Design review of a minibinder against a Burkholderiaceae dihydroneopterin aldolase/epimerase

The target was a dihydroneopterin aldolase/epimerase domain-containing protein from Burkholderiaceae. Its site spanned helices and adjoining loops, with basic side chains among aromatic and aliphatic ones. All structures and outcomes here were computed predictions, not experimental measurements.

Target sequence: MKIVDGTFDPALDVPAALDAPPSRGRGWSVFVEGLSVPARIGIHPHEHGQPQPLVIDAQLGYRSMPKEESDWIDYESYCARIAEFLAKKPHTRLLETLVADIAALSFREWPALDTLTIEVHKPKIRPGTRRIGVSLEWTRADYLQWSTTGRW

Starting binder sequence: SLSPEEYLYEQAMAKLEEALRIAEELEEKASRGSSEEDEEEEERARFEIEQLVEDAVSILRYLKREHEQQ

Co-folded model of the target and the binder:
Amino acid sequence: MKIVDGTFDPALDVPAALDAPPSRGRGWSVFVEGLSVPARIGIHPHEHGQPQPLVIDAQLGYRSMPKEESDWIDYESYCARIAEFLAKKPHTRLLETLVADIAALSFREWPALDTLTIEVHKPKIRPGTRRIGVSLEWTRADYLQWSTTGRW
Amino acid sequence: SLSPEEYLYEQAMAKLEEALRIAEELEEKASRGSSEEDEEEEERARFEIEQLVEDAVSILRYLKREHEQQ
């Protein structure tokens, strides 16, 4: 309903097929599971100068169904861009910072992206534990708010 | 007070101004001999310039798309 003043006319006879709901929840998403990329990460001195593998899982949700082919997210390009980004990124101390930077990259370069869930972990960081890492969930609004706080 | 749109526009402009400032500082430092610490600082500066510019462009593209949908 585009009328936000709370007014509606129950006498309106609109066929349900013509009054289709918004595409929310019916759209496509792109997912990436287990993307392994080298990154310069960590707080310990021995970690400087030696890239470590990170494992990235991501789910990219669309705001609406793209109308043109160029608006779709190419998952091969997304994976390649993350690897390129991390290869150029200077040493980062915290996984939280690195995850936020990947999230920002995602929203900056793919206009169709509306929601992002991303998890990052270092493989085999603790004996007996399958994995430990950081998870971030943002909407595009969260990205815009974050980008204006001076974190850059 | 600024509207949300005006605020985002001002933030994009501020990012570009900061990128320019960093680029000018980097150009001045390029006239000196370099050390390992200078090289790391330059790497961070170049990366920061890229992020500032790309973020500003992203904000401006967002504002353009919102305007075209009105």
């Amino acid at each position: 309903m585009k009328i936000v003043d709370g007014t509606f006319d129950p006498a309106l006879d609109v066929p349900a097929a013509l009054d289709a709901p918004p595409s929310r929840g019916r759209g496509w998403s792109v997912f990436v599971e287990g993307l392994s990329v080298p990154a310069r990460i960590g707080i310990h001195p021995h970690e400087h100068g030696q890239p470590q593998p990170l494992v990235i899982d991501a789910q990219l949700g669309y705001r609406s169904m793209p109308k043109e082919e160029s608006d779709w997210i190419d998952y091969e390009s997304y994976c390649a861009r993350i690897a390129e980004f991390l290869a150029k990124k200077p040493h980062t101390r915290l996984l939280e910072t690195l995850v936020a930077d990947i999230a920002a990259l995602s929203f900056r370069e793919w206009p169709a992206l509306d929601t992002l869930t991303i998890e990052v972990h270092k493989p085999k960081i603790r004996p007996g534990t399958r994995r430990i890492g950081v998870s971030l969930e943002w909407t595009r609004a969260d990205y815009l708010q974050w980008s204006t706080t001076g974190r850059w | 007070s600024l509207s949300p749109e005006e605020y985002l526009y001002e933030q994009a402009m501020a990012k570009l101004e900061e990128a320019l400032r960093i680029a000018e500082e980097l150009e001045e430092k390029a006239s000196r001999g370099s050390s390992e610490e200078d090289e790391e600082e330059e790497e961070r500066a170049r990366f920061e310039i890229e992020q500032l510019v790309e973020d500003a462009v992203s904000i401006l593209r967002y504002l353009k798309r919102e305007h075209e949908q009105q």

The 70-residue binder met the target mainly through its second helix. Each mutant was made from the baseline, meaning the best design so far, and compared with it. All mutations were in the binder.

Mutant 1. Glu50→Lys and Glu54→Leu replaced second-helix residues that respectively formed a salt bridge with target Lys88 and lay near the like-charged target Glu109. The pair appeared to impair predicted binding severely and was dropped. No reliable pose emerged, so repulsion between the new lysine and target Lys88 was only a possible cause.

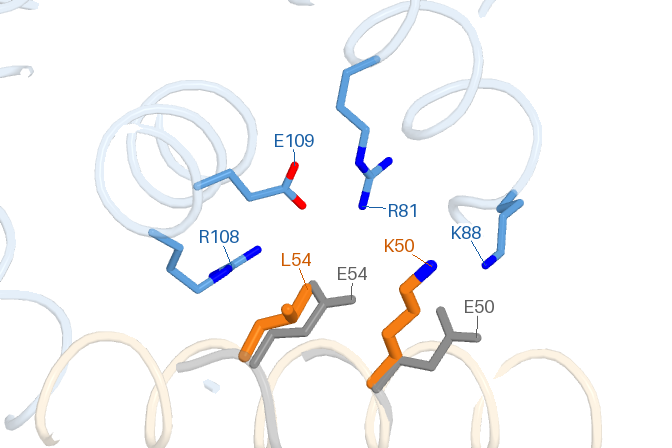
Glu50→Lys and Glu54→Leu are overlaid on the earlier pose, with old side chains gray, new ones orange, and target residues including Lys88 and Glu109 blue. Each close-up shows one of several predicted models, with close polar atoms joined by dashes; only those that persist from model to model count as bonds in the text.

Mutant 2. Glu5→Ala changed a first-helix residue with no steady target contact, and Phe47→Trp changed a second-helix ring resting on target Phe85, Lys88, Lys89 and Pro90. The predicted hold tightened, and both entered the baseline. Trp47 kept those partners, while binder Asp55 gained a salt bridge to target Arg151. The larger ring may have covered the patch better, although neither mutation was tested alone.

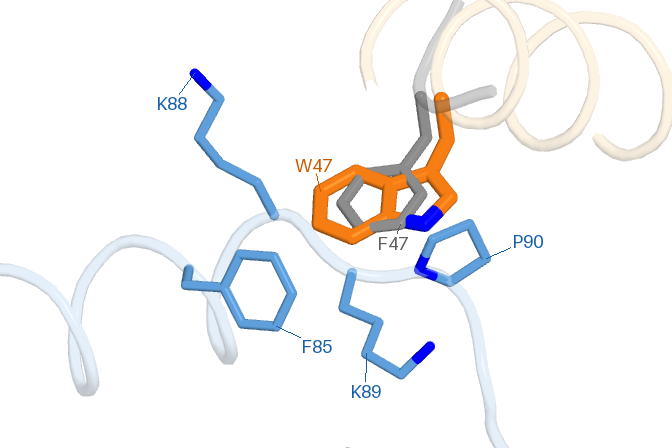
Phe47→Trp is shown with target Phe85, Lys88, Lys89 and Pro90.

Mutant 3. Ser58→Glu altered a second-helix residue that lay against target Arg108 and hydrogen-bonded to target Tyr143. Predicted binding hardly moved, so the baseline stayed. The glutamate packed against both and paired with target Arg140, a gain perhaps offset because binder Tyr62 lost target Arg140 and binder Glu66 lost target Arg63.

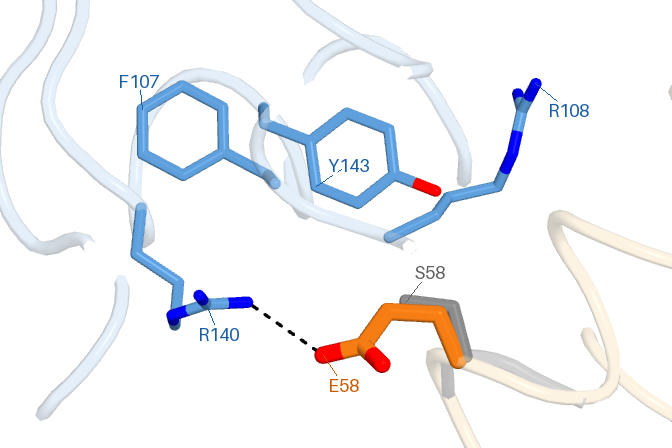
Ser58→Glu is shown near target Arg108, Arg140 and Tyr143, with the old binder overlaid on the new pose.

Mutant 4. Glu50→Ala removed a carboxylate that, in this baseline, had no steady target partner. The mutant was predicted to be far worse and was discarded. Alanine made no lasting contact either, and the contacts did not explain the loss.

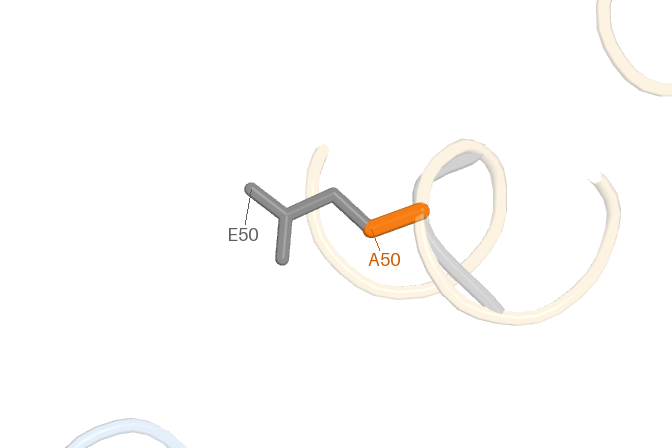
Glu50→Ala is shown with the old binder overlaid on the new pose and no target residue close enough to draw.

Mutant 5. Leu16→Phe changed a first-helix residue without a steady partner. Glu54→Leu removed an acid that packed and formed a salt bridge with target Arg108, near target Glu109. Together they appeared to have little effect on predicted binding and were not kept. Leu54 still lay against the arginine, so lost attraction and relieved repulsion may have cancelled. This pointed to position 50 as the likelier problem in mutant 1.

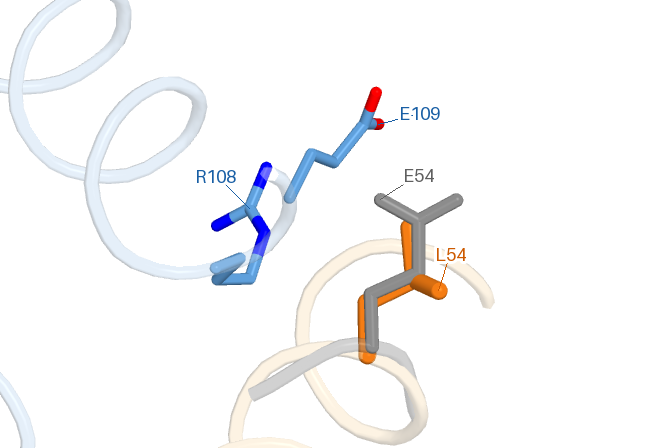
Glu54→Leu is shown with target Arg108 and Glu109.

Mutant 6. Tyr62→Ala removed a ring late in the second helix that rested on target Arg140 and Leu144. The modelled hold loosened, and tyrosine stayed. Alanine made no steady contact, the pose shifted, and binder Glu66 parted from target Arg63. The ring probably helped seat this end of the helix.

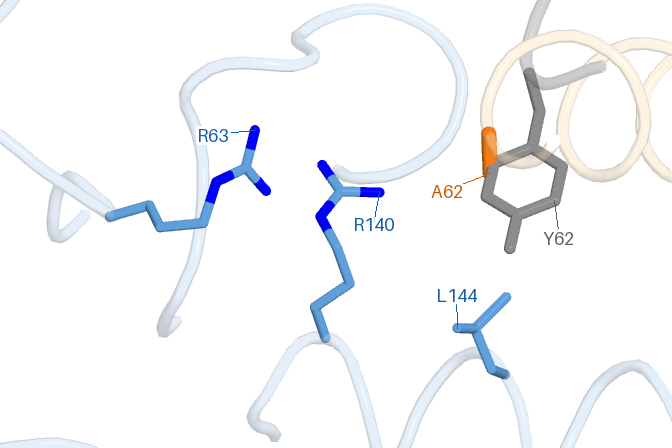
Tyr62→Ala is shown with target Arg63, Arg140 and Leu144.

Mutant 7. Gln11→Tyr, Asp55→Glu and Glu66→Asp came together. On the first helix, Gln11 had touched target Thr148. On the second, Asp55 had bridged target Arg108 and Arg151 and hydrogen-bonded to target Tyr143, while Glu66 had paired with target Arg63. The set pushed predicted binding sharply downward and was rejected. Tyr11 hydrogen-bonded to the target backbone at Ser147 and Thr148, but Glu55 only grazed the target, and Asp66 and binder Tyr62 lost their partners in a shifted pose. Altered reach of the acids plausibly spoiled their salt bridges.

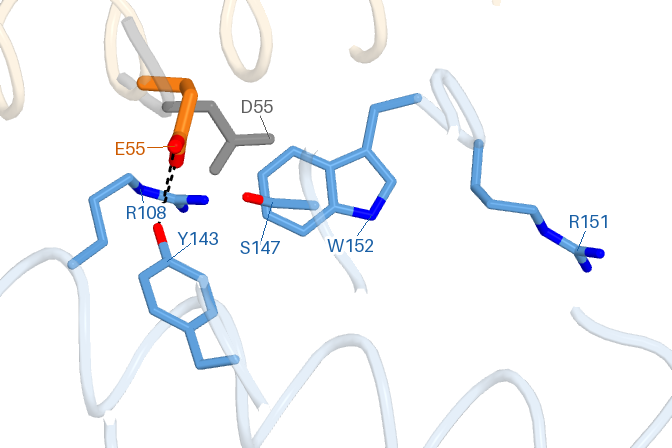
Asp55→Glu is shown with target Arg108, Tyr143, Ser147 and Arg151.

Mutant 8. Lys15→Leu replaced a first-helix residue hydrogen-bonded to target Ser147. Predicted binding was better than the baseline's, and leucine was carried forward. It only brushed target Ser147 and Arg151, but binder Leu52 now packed against target Arg151, and binder Asp55 against target Tyr143 and Ser147. The benefit seemed indirect, with neighbouring residues settling closer.

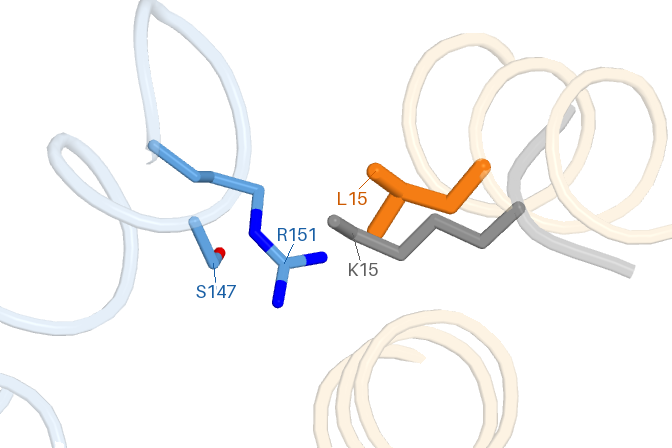
Lys15→Leu is shown with target Ser147 and Arg151.

Mutant 9. Tyr7→Gln changed a first-helix residue that skimmed target Thr148 and Thr149, and Gln51→Phe changed a second-helix residue hydrogen-bonded to target Arg108. The pair appeared to weaken predicted binding greatly and was dropped. The binder could not be placed with confidence. Phenylalanine's bulk and inability to form that bond offered one possible reason.

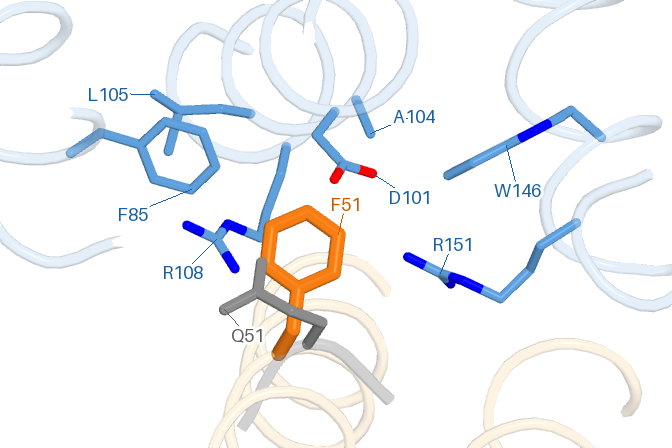
Gln51→Phe is shown with target residues including Phe85, Arg108 and Trp146.

Mutant 10. Pro4→Ala altered the start of the first helix, where proline had no steady target contact. The predicted hold was neither tighter nor looser, so proline stayed. Alanine likewise found no partner, consistent with a position outside the interface.

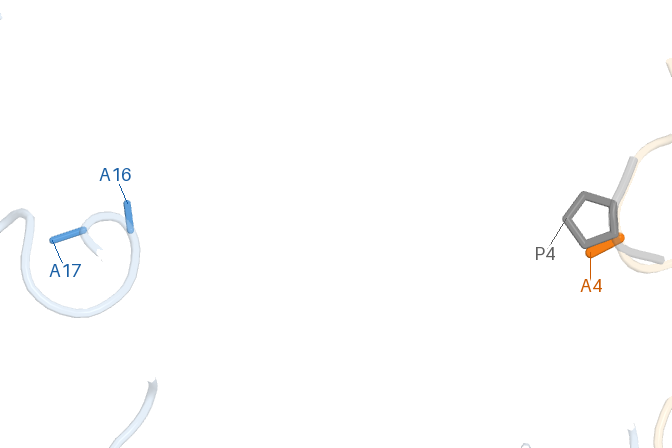
Pro4→Ala is shown with target Ala16 and Ala17.

Mutant 11. Leu15→Lys reverted the residue brushing target Ser147 and Arg151, while Gln69→Ala shortened one grazing target Arg63 from the second helix's end. They pushed predicted binding downward and were not kept. Ala69 had no steady contact. Lys15 regained its bond to the target Ser147 backbone, but binder Leu52 lost target Arg151 and binder Asp55 lost target Tyr143. This supported the reading of mutant 8, though Ala69 may have contributed.

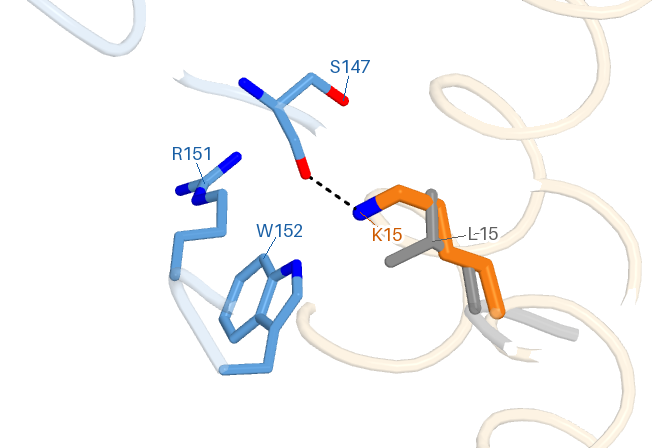
Leu15→Lys is shown with target Ser147, Arg151 and Trp152.

Mutant 12. Glu48→Arg, at a second-helix position without a steady partner, accompanied Ser58→Glu, where serine touched target Arg108 and Tyr143. The prediction was about equivalent to the baseline, which stood. Arg48 found no partner, and Glu58 exchanged the hydrogen bond to target Tyr143 for a salt bridge to target Arg140, possibly an even trade.

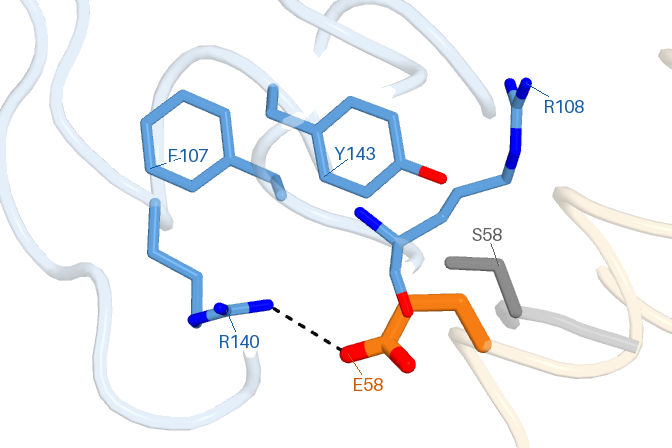
Ser58→Glu is shown with target Phe107, Arg108, Arg140 and Tyr143.

Mutant 13. Asp55→Glu lengthened the acid held among target Arg108, Tyr143, Ser147 and Arg151, and Arg65→Pro replaced a second-helix residue resting on target Pro111. They appeared to impair modelled binding severely and were rejected. Glu55 kept its other partners but lost target Arg151, while Pro65 made no steady contact. Binder Leu52, Ser58 and Tyr62 also lost packing. Either the longer acid or proline's tendency to break helices could have been responsible.

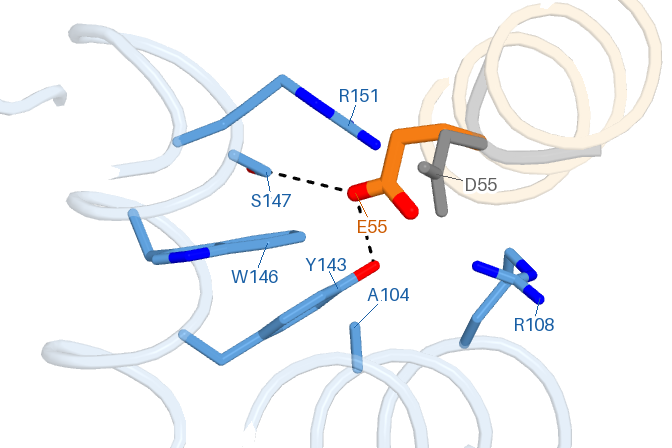
Asp55→Glu is shown among target Arg108, Tyr143, Trp146, Ser147 and Arg151.

Mutant 14. Ser58→Tyr enlarged the residue lying against target Arg108 and hydrogen-bonded to target Tyr143. The predicted hold loosened, and the baseline stayed. Tyrosine packed against both and hydrogen-bonded to target Arg140, but binder Tyr62, Arg65 and Glu66 lost target Arg140, Pro111 and Arg63 respectively. Although binder Leu8 reached target Leu144, the ring probably crowded the second helix's end away.

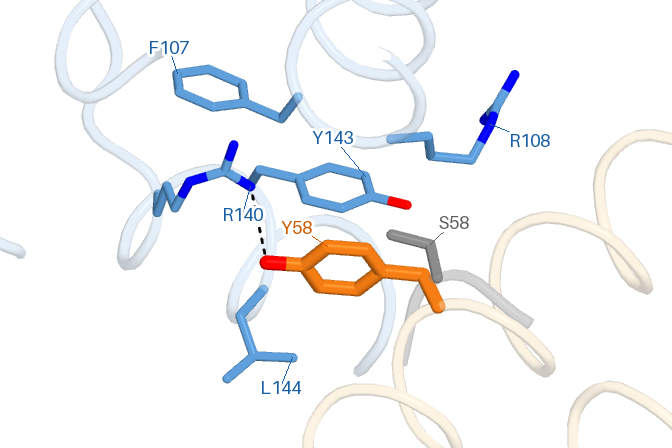
Ser58→Tyr is shown with target Arg108, Arg140, Tyr143 and Leu144.

Mutant 15. Tyr62→Ser removed the ring on target Arg140 and Leu144, and Glu66→Lys reversed the charge paired with target Arg63. They drove predicted binding far downward and were discarded. Neither new residue held a contact, suggesting that the lost salt bridge compounded the lost packing.

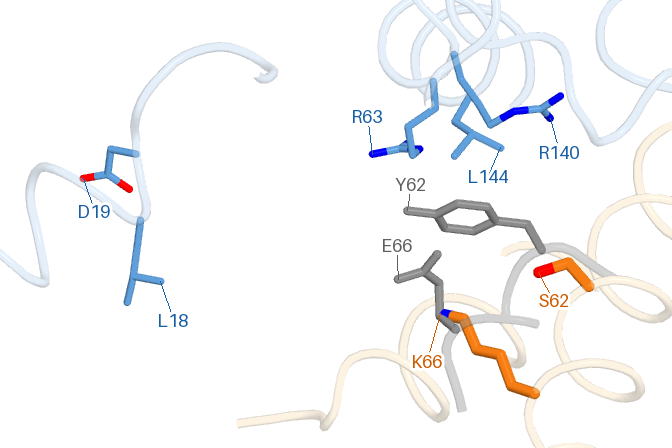
Tyr62→Ser and Glu66→Lys are shown with target Arg63, Arg140 and Leu144.

Mutant 16. Leu20→Glu and Ile49→Ala changed residues on the first and second helices without steady target contacts, while Ser58→Glu replaced the serine against target Arg108 and Tyr143. The mutant was predicted to bind better and became the baseline. The pose shifted and Glu58 paired with target Arg140, while Glu20 and Ala49 stayed unengaged. Since Ser58→Glu had been neutral earlier, the other mutations may have adjusted how the helices sat, but the contacts did not settle this.

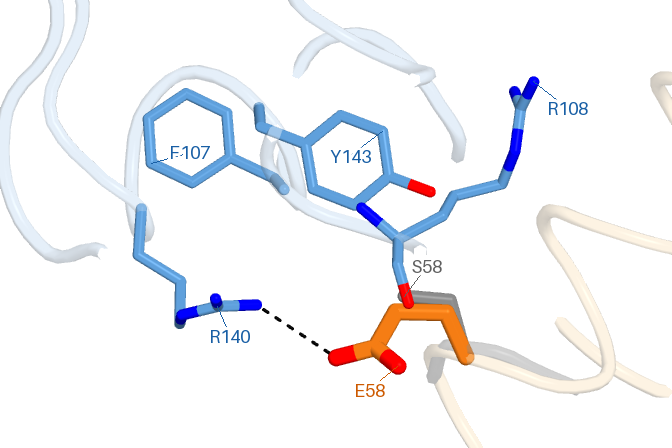
Ser58→Glu is shown beside target Phe107, Arg108, Arg140 and Tyr143.

Mutant 17. Gln11→Asn and Glu54→Asp shortened residues contacting target Thr148 and Arg108 respectively. They appeared to leave predicted binding about the same and were not adopted. Both kept their packing. Asp54 lost the salt bridge to target Arg108 but also escaped target Glu109, perhaps the same balance as with leucine.

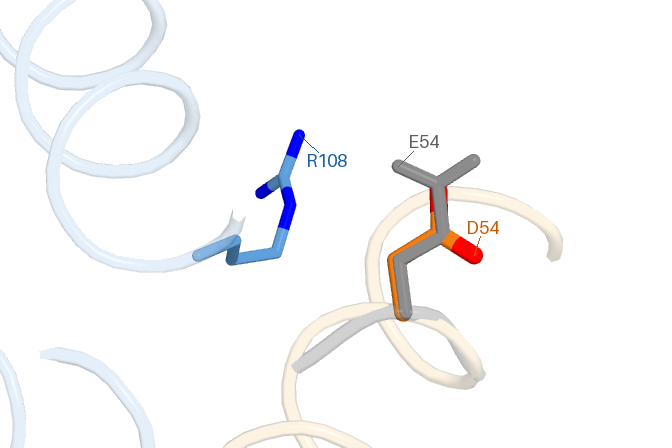
Glu54→Asp is shown with target Arg108.

Mutant 18. Arg44→Thr changed a second-helix residue lightly touching target Pro90 and His91, and Asp55→Leu removed the acid between target Arg108 and Arg151. The predicted hold was far looser, and neither was kept. No dependable pose formed. Placing a nonpolar group between the arginines was the likelier cause, though it was not tested alone.

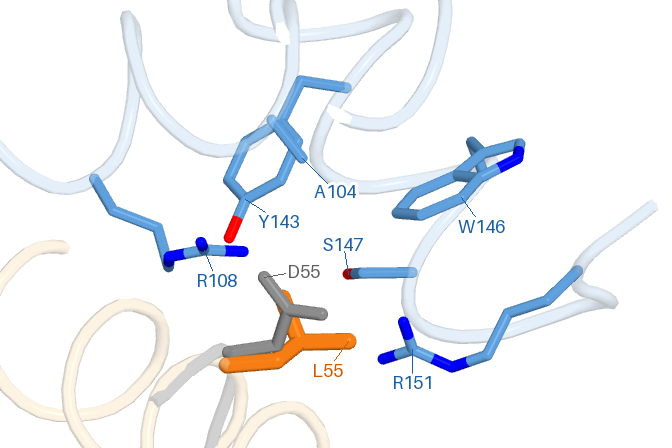
Asp55→Leu is overlaid on the earlier pose with target Arg108, Tyr143, Ser147 and Arg151.

Mutant 19. Glu58→Phe replaced the acid that packed against target Arg108 and Tyr143 and paired with target Arg140. It pushed predicted binding steeply downward, so glutamate stayed. The ring touched those residues and target Leu144, but the salt bridge vanished and the pose shifted. Binder Tyr62 lost target Arg140 and binder Glu66 lost target Arg63, suggesting crowding as with tyrosine.

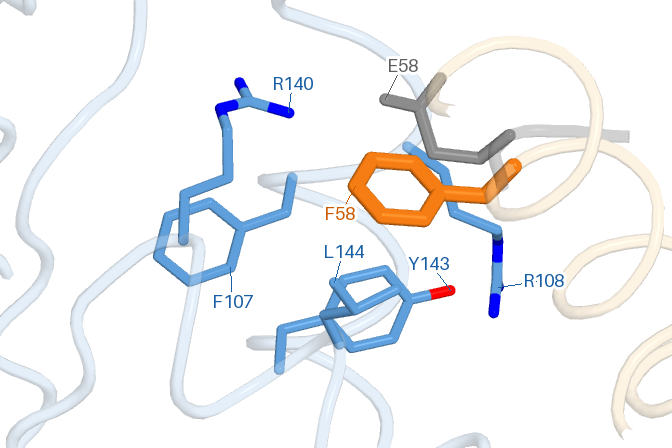
Glu58→Phe is shown with target Arg108, Arg140, Tyr143 and Leu144.

The best design overall was mutant 16, carrying Glu5→Ala, Lys15→Leu, Leu20→Glu, Phe47→Trp, Ile49→Ala and Ser58→Glu. It was predicted to bind far better than the start, with a confidently modelled interface.

Final binder sequence: SLSPAEYLYEQAMALLEEAERIAEELEEKASRGSSEEDEEEEERARWEAEQLVEDAVEILRYLKREHEQQ

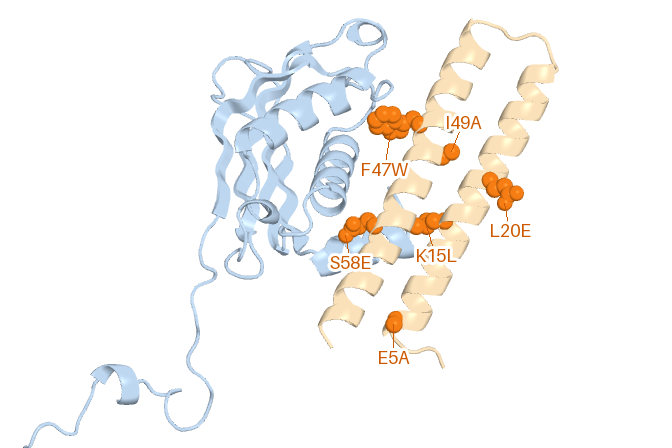
The final complex is shown with the target pale blue, the binder pale orange, and side chains that differ from the start as orange spheres.

The predictions favored a second helix with aromatic residues flanking an acidic middle. Binder Trp47 covered the patch around target Phe85 and Pro90, and binder Tyr62 rested on target Arg140 and Leu144. Between them, binder Asp55 engaged target Arg108, Tyr143 and Arg151, and binder Gln51 hydrogen-bonded to target Arg108. Farther along, binder Glu66 paired with target Arg63. Every mutant that changed binder position 51, 55 or 66 fared far worse, although each carried other mutations.

On the binder, the predictions also favored leucine over lysine at 15, serine or glutamate at 58, and keeping Glu50 despite its lack of a steady contact in the final design. Positions 4 and 54 appeared tolerant. The predictions argued against aromatic rings at 58 and small residues at 62 and, less directly, against a longer or nonpolar residue at 55, proline at 65 and a positive charge at 66.